# Design review: a helical minibinder for peptidyl-tRNA hydrolase

The chemical problem on this peptidyl-tRNA hydrolase from Tetranychidae is to cover a largely helical surface where leucines, alanines and aromatic rings lie among polar and charged groups. A binder has to bury the nonpolar patches without leaving their polar neighbours cut off from both water and hydrogen-bond partners.

Target sequence: MGIDKAKALRALYFTGNNSAEAAISWIFENSESDTSSIDFGEREPEGGAIANEEDCDDYKMVFVVNCSLNMGVGKACAQVAHAALGLQLFLLENSKTYAKQFSKWTQEGETKVVLKAENADHLCVLAAKATSLKLPNYLVKDAGRTQIPAGSTTVLSIFGKIDVVDQVTRQLKLL

The starting design is a 64-residue minibinder that meets the target with two helices: QSSDEEESDEERLLRFLLIRHLISLFQALEAVARRSGDLDDDDREALEEVRQSIQRLIRRLERQ

Every structure and every effect on binding described here comes from computation, not experiment. Each trial is compared with the parent sequence, meaning the best design up to that point.

## 1. Positions 9 and 28

D to N at position 9, with A to I at position 28, is predicted to be neutral. Both lie in the binder's first helix. Position 9 gives up a marginal contact with target K5, while I28 keeps alanine's contact with target E21 and adds target I24. Binder L25 loses that same isoleucine, so packing may simply be redistributed. The parent sequence stays.

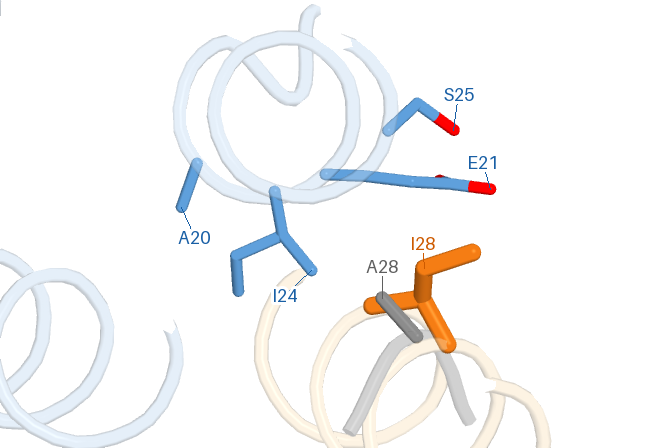
A to I at position 28, with the old side chain gray, the new one orange and target A20, E21, I24 and S25 blue. Dashes in these pictures mark polar contacts in a single prediction; the discussion ignores those that don't recur across predictions.

## 2. Positions 25 and 36

L to I at position 25 and S to V at position 36 leave predicted binding about the same, and neither is kept. In the first helix, I25 holds target A81 but loses target I24. In the loop, serine only grazes target F28, whereas valine rests against target V73.

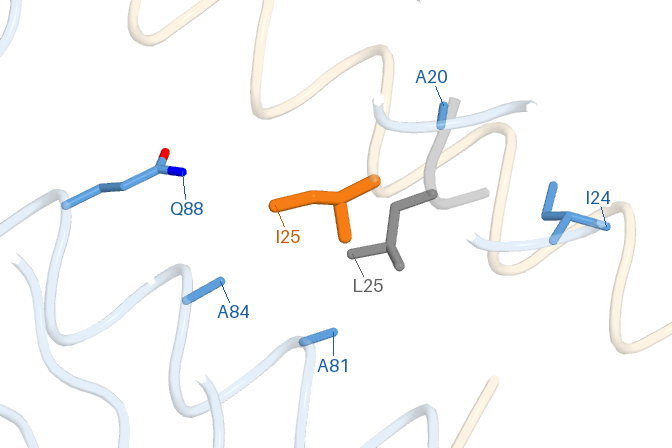
L to I at position 25, with target A20, I24, A81, A84 and Q88.

## 3. Positions 21 and 36

Pairing H to D at position 21 with S to V at position 36 is predicted to be neutral. The first-helix histidine lies against target F102, W105 and T106; aspartate instead meets target N18 through packing and a backbone hydrogen bond. Binder V36 now contacts target F28. The histidine's packing seems replaceable, and the parent sequence stands.

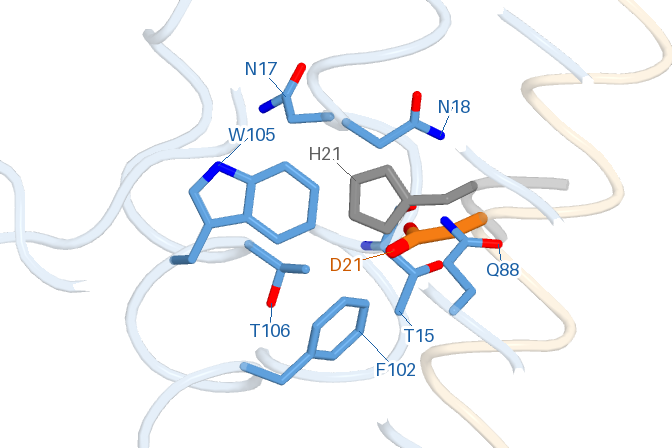
H to D at position 21, with target N18, F102, W105 and T106.

## 4. Positions 16 and 25

F to I at position 16 plus L to I at position 25 brings no predicted gain or loss. The phenylalanine leans on target R10, but its replacement finds no lasting partner, suggesting that the ring contributes little here. Position 25 trades target I24 for A20 while retaining target A81. Both substitutions are dropped.

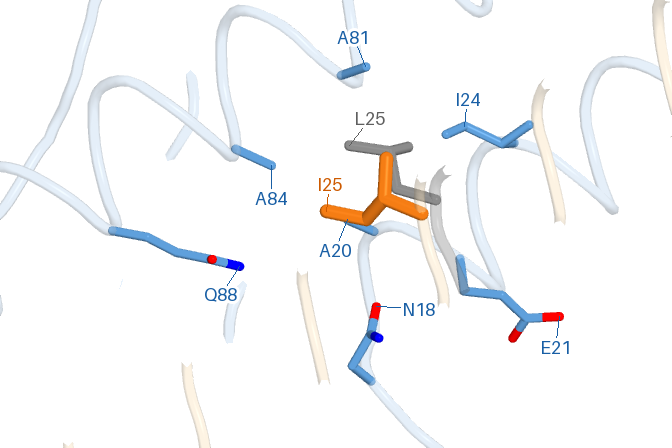
L to I at position 25, with target A20, I24, A81 and neighbouring residues.

## 5. Positions 17 and 42

L to E at position 17, with D to L at position 42, is predicted to diminish binding and is not kept. Binder L17 fits against target Y13, F102, S103 and T106, whereas glutamate only skims F102, and the binder shifts. Second-helix position 42 stays peripheral, moving from target K75 toward R145, T146 and Q147. A charge facing aromatic surface is the likelier cause, although the pair does not isolate it.

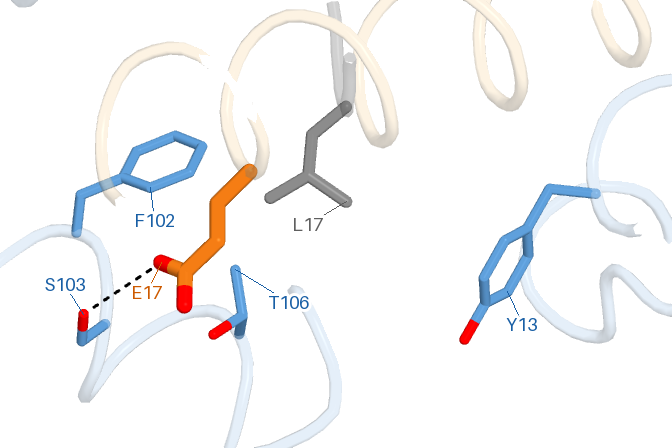
L to E at position 17, with target Y13, F102, S103 and T106.

## 6. Position 28

A to G at position 28 is predicted to be neutral. Alanine's contact with target E21 gives way to faint contacts with target L12 and A20 as the binder repositions. The methyl group appears dispensable, even though glycine generally favors helices less. The parent sequence is unchanged.

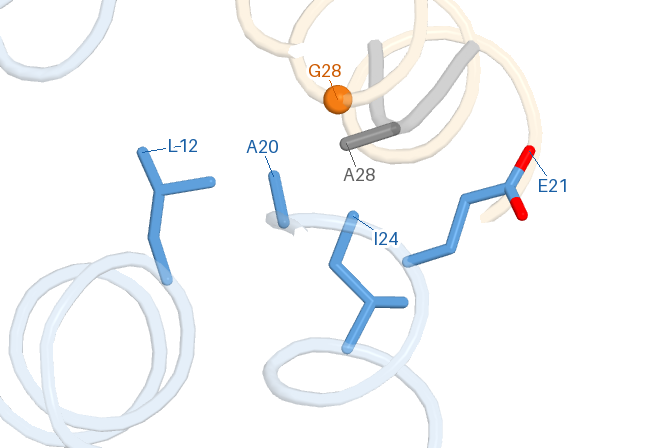
A to G at position 28, with target L12, A20, E21 and I24.

## 7. Positions 20 and 46

R to W at position 20 and A to Q at position 46 are together predicted to be neutral. In a shifted pose, position 20 leaves target Y13 and F14 for target M1, L9 and L12. Second-helix position 46 exchanges packing on target K75 for hydrogen bonds to target Q79 and D142, plus a backbone hydrogen bond with target H82. Losses elsewhere, including the bond from binder E11 to target S95, may offset these additions. Neither substitution carries forward.

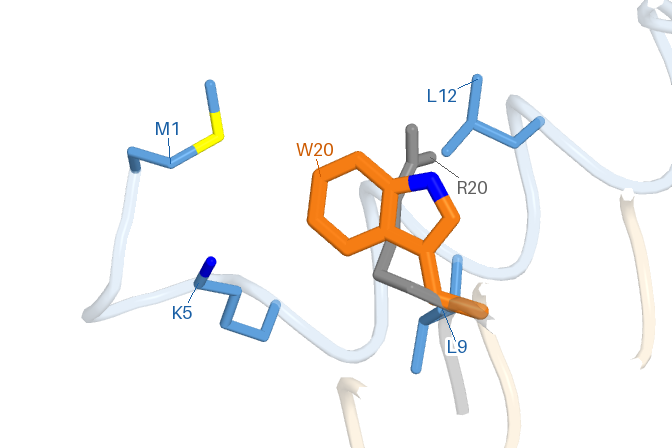
R to W at position 20, with the old binder laid onto the new pose beside target M1, K5, L9 and L12.

## 8. Position 47

L to N at position 47 produces a large predicted loss and is discarded. This second-helix leucine covers target G74 and A78, small residues that leave room for a bulky partner. Asparagine scarcely reaches A78. It is probably too short and too polar to fill that space.

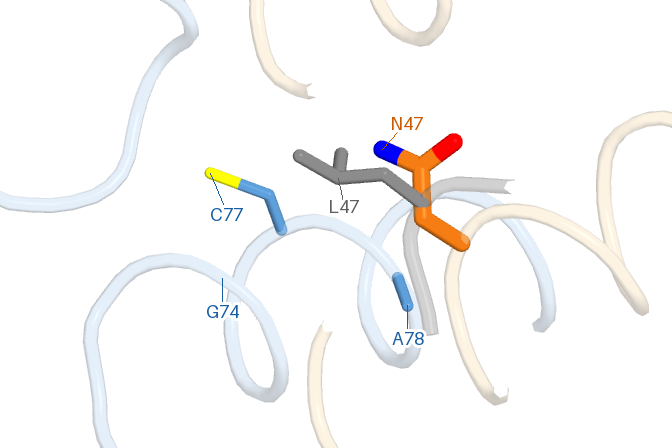
L to N at position 47, with target G74, C77 and A78.

## 9. Position 11

E to Q at position 11 is predicted to be beneficial, and the variant becomes the parent sequence. Early in the first helix, glutamine preserves the hydrogen bond to target S95 but loses glutamate's packing against target S95 and K96. Removing a charge from an acidic stretch may help, but the contacts do not explain the gain. Binder F16 and R20 also lose contacts, as they often do in unrelated trials.

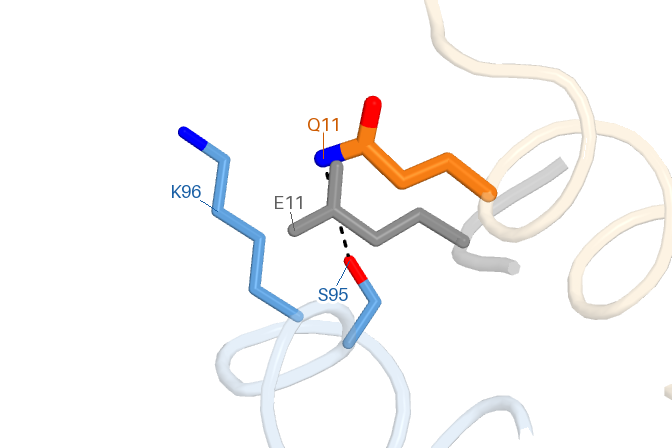
E to Q at position 11, with target S95 and K96.

## 10. Positions 18 and 25

L to A at position 18 combined with L to E at position 25 is predicted to be strongly deleterious. In the parent sequence, which is retained, L18 contacts target Q88 and L92, and L25 contacts target A81. The variant cannot be placed reliably on the target. Lost nonpolar bulk, a charge facing alanine, or both could be responsible.

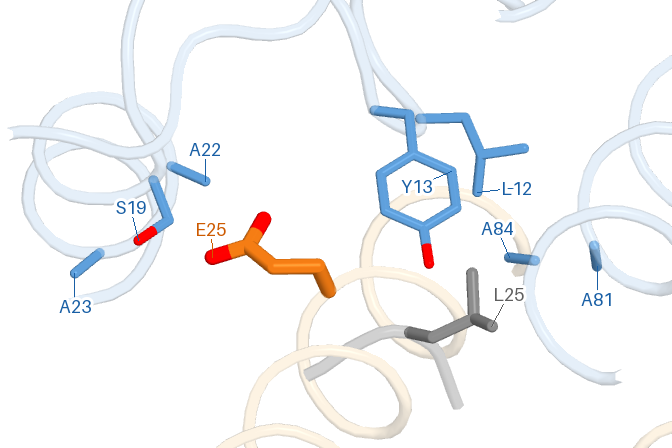
L to E at position 25, with the variant laid onto the earlier design's pose and target residues including A81 and A84.

## 11. Positions 21 and 57

Predicted binding holds level with H to N at position 21 and L to R at position 57, so neither is adopted. The histidine only brushes target Q88 and W105 in this parent sequence, while asparagine settles against target N18. In the second helix, arginine loosens the contacts that leucine makes with target L85 and L89.

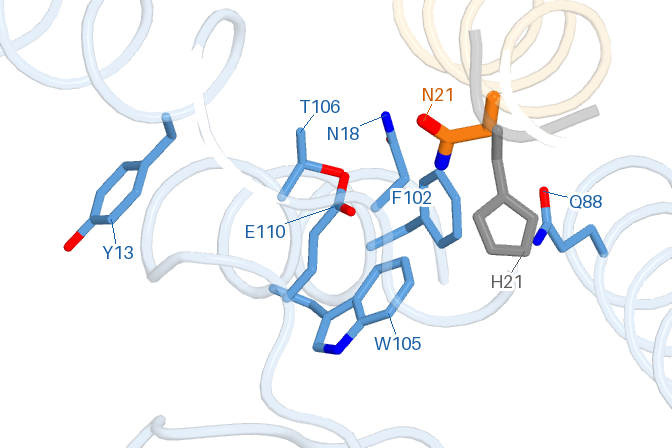
H to N at position 21, with target N18, Q88, W105 and neighbouring residues.

## 12. Positions 18 and 35

L to M at position 18, with R to N at position 35, is predicted to boost binding, and both enter the parent sequence. Methionine keeps target Q88 and L92 and adds target L91 and F102, plausibly because its flexible, unbranched chain reaches further. Position 35 swaps a salt bridge with target E29 for packing against target L9.

The binder also moves: its F16 meets target I38, its S24 meets target S31, and its R20 hydrogen-bonds to the backbone of target D34. The gain cannot be assigned to either substitution alone.

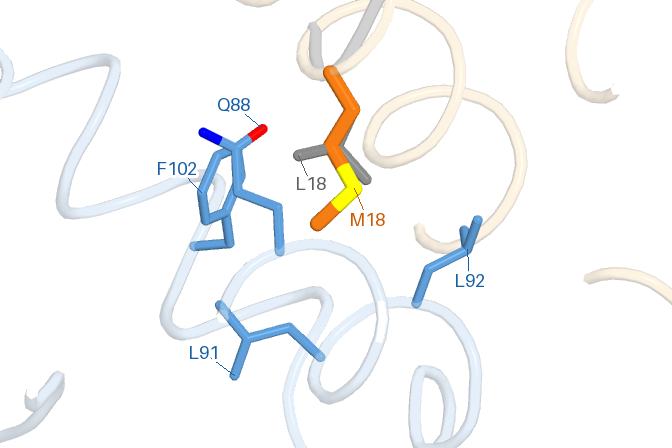
L to M at position 18, with the old binder laid onto the new pose beside target Q88, L91, L92 and F102.

## 13. Positions 36 and 46

S to L at position 36 and A to V at position 46 give a large predicted loss and are rejected. Beforehand, S36 hardly contacts target Y13 and A46 sits against target K75; afterward there is no dependable model of the complex. Valine's branching may suit the second helix poorly, or leucine may crowd the loop. Size alone is a doubtful explanation, since earlier pairs tolerate larger residues at each position.

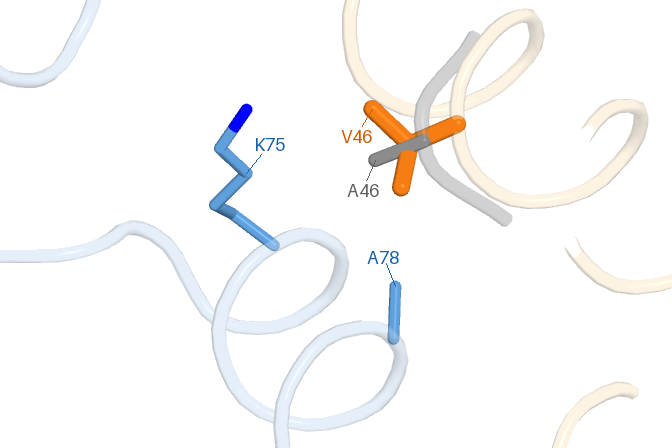
A to V at position 46, with the variant laid onto the earlier design's pose beside target K75 and A78.

## 14. Positions 14 and 28

L to I at position 14 plus A to P at position 28 is predicted to diminish binding sharply. Binder L14 nestles among target L92, S95, A99 and F102, whereas isoleucine, in a displaced pose, reaches only target A99 and S103. Proline loses alanine's contact with target I27. Since glycine is tolerated at position 28 in trial 6, helix distortion is a likelier problem than that lost contact, and isoleucine's shape may also matter. The parent sequence stays.

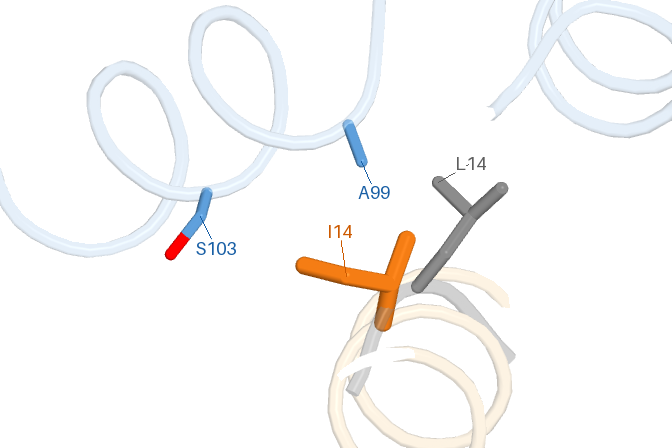
L to I at position 14, with the old binder laid onto the new pose beside target A99 and S103.

## 15. Position 39

L to F at position 39 is predicted to be neutral and is not retained. The loop leucine grazes target G74, while the larger ring covers target V73 and G74. Binder D43 meanwhile loses its hydrogen bond to the backbone of target G74, which may cancel the added packing.

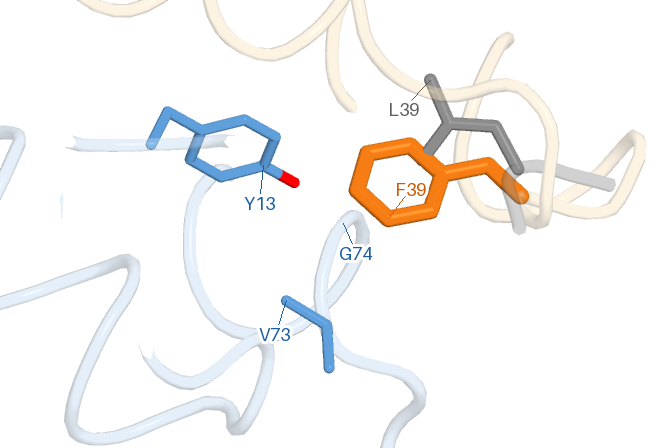
L to F at position 39, with target Y13, V73 and G74.

## 16. Positions 22 and 57

L to N at position 22 and L to Q at position 57 yield a predicted gain, and both carry forward. First-helix L22 makes only glancing contact with target L85 and Q88, whereas asparagine hydrogen-bonds to Q88. On the second helix, glutamine preserves leucine's packing against target L85, adds target L89, and hydrogen-bonds to target Q88 and the L85 backbone. The amides appear to satisfy polar groups that leucine cannot, though their separate contributions are unknown.

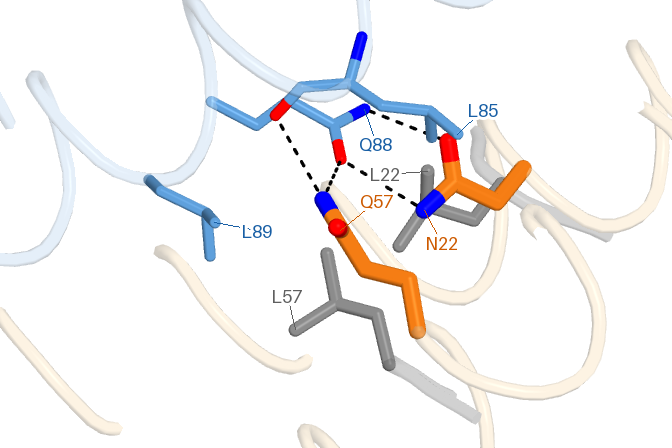
L to Q at position 57 and L to N at position 22, with target L85, Q88 and L89.

## 17. Positions 8 and 15

S to Q at position 8, with R to H at position 15, is predicted to be neutral. Loop position 8 loses a faint contact with target S95, and histidine engages target L92 less than the longer arginine does. New contacts elsewhere, including a hydrogen bond from binder S36 to target Y13, may compensate. The parent sequence stands.

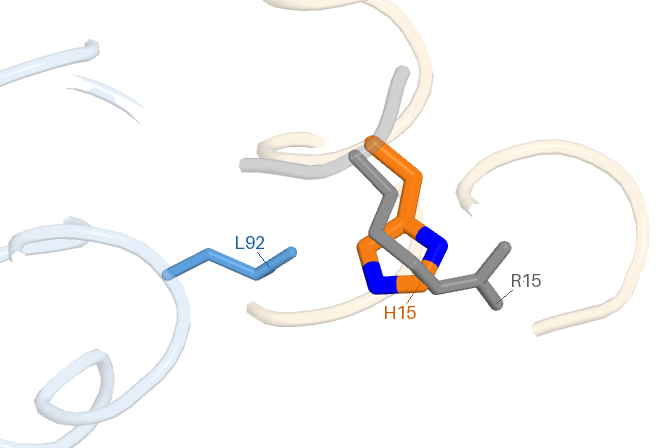
R to H at position 15, with target L92.

## The resulting design

The best design carries Q11, M18, N22, N35 and Q57. It shows a large predicted gain over the start, and its interface is modelled with confidence.

Final sequence: QSSDEEESDEQRLLRFLMIRHNISLFQALEAVARNSGDLDDDDREALEEVRQSIQRQIRRLERQ

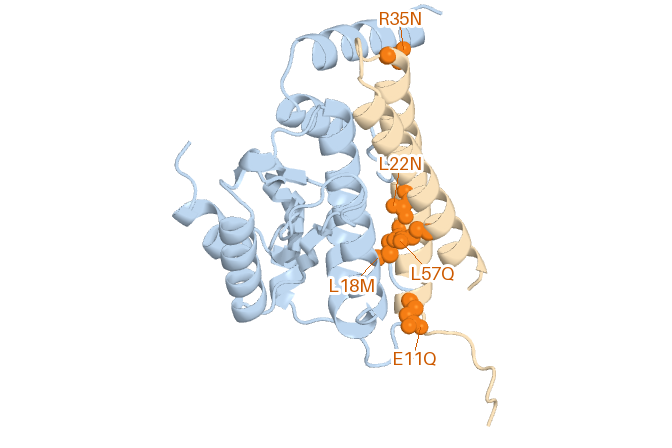
The whole final complex, with the target pale blue, the binder pale orange and side chains that differ from the start as orange spheres.

## What this target wants from a binder

The predictions favor nonpolar side chains at binder positions 14, 17 and 18, covering the patch around target L92, A99 and F102. The best design has leucines at the first two and methionine at the third, although all the evidence at these positions comes from paired substitutions. Binder L25, L29, L47, V50 and I54 extend the nonpolar face along the target helix from G74 to L85. Position 47 gives the clearest single-substitution case for keeping a bulky hydrophobic residue.

The favored polar residues mostly have specific partners. Amides at binder positions 22 and 57 converge on target Q88, binder D43 bonds to the backbone of target G74 and K75, and binder R20 to that of target D34. Glutamine is preferred to glutamate at position 11, though it has no steady contact in the final model. Positions 16, 21 and 39 appear more permissive, and extra contacts alone do not ensure a predicted gain.

The predictions argue against a short polar residue at position 47. With less certainty about individual causes, they also disfavor glutamate at 17 or 25, alanine at 18, isoleucine at 14, proline at 28, and leucine at 36 combined with valine at 46.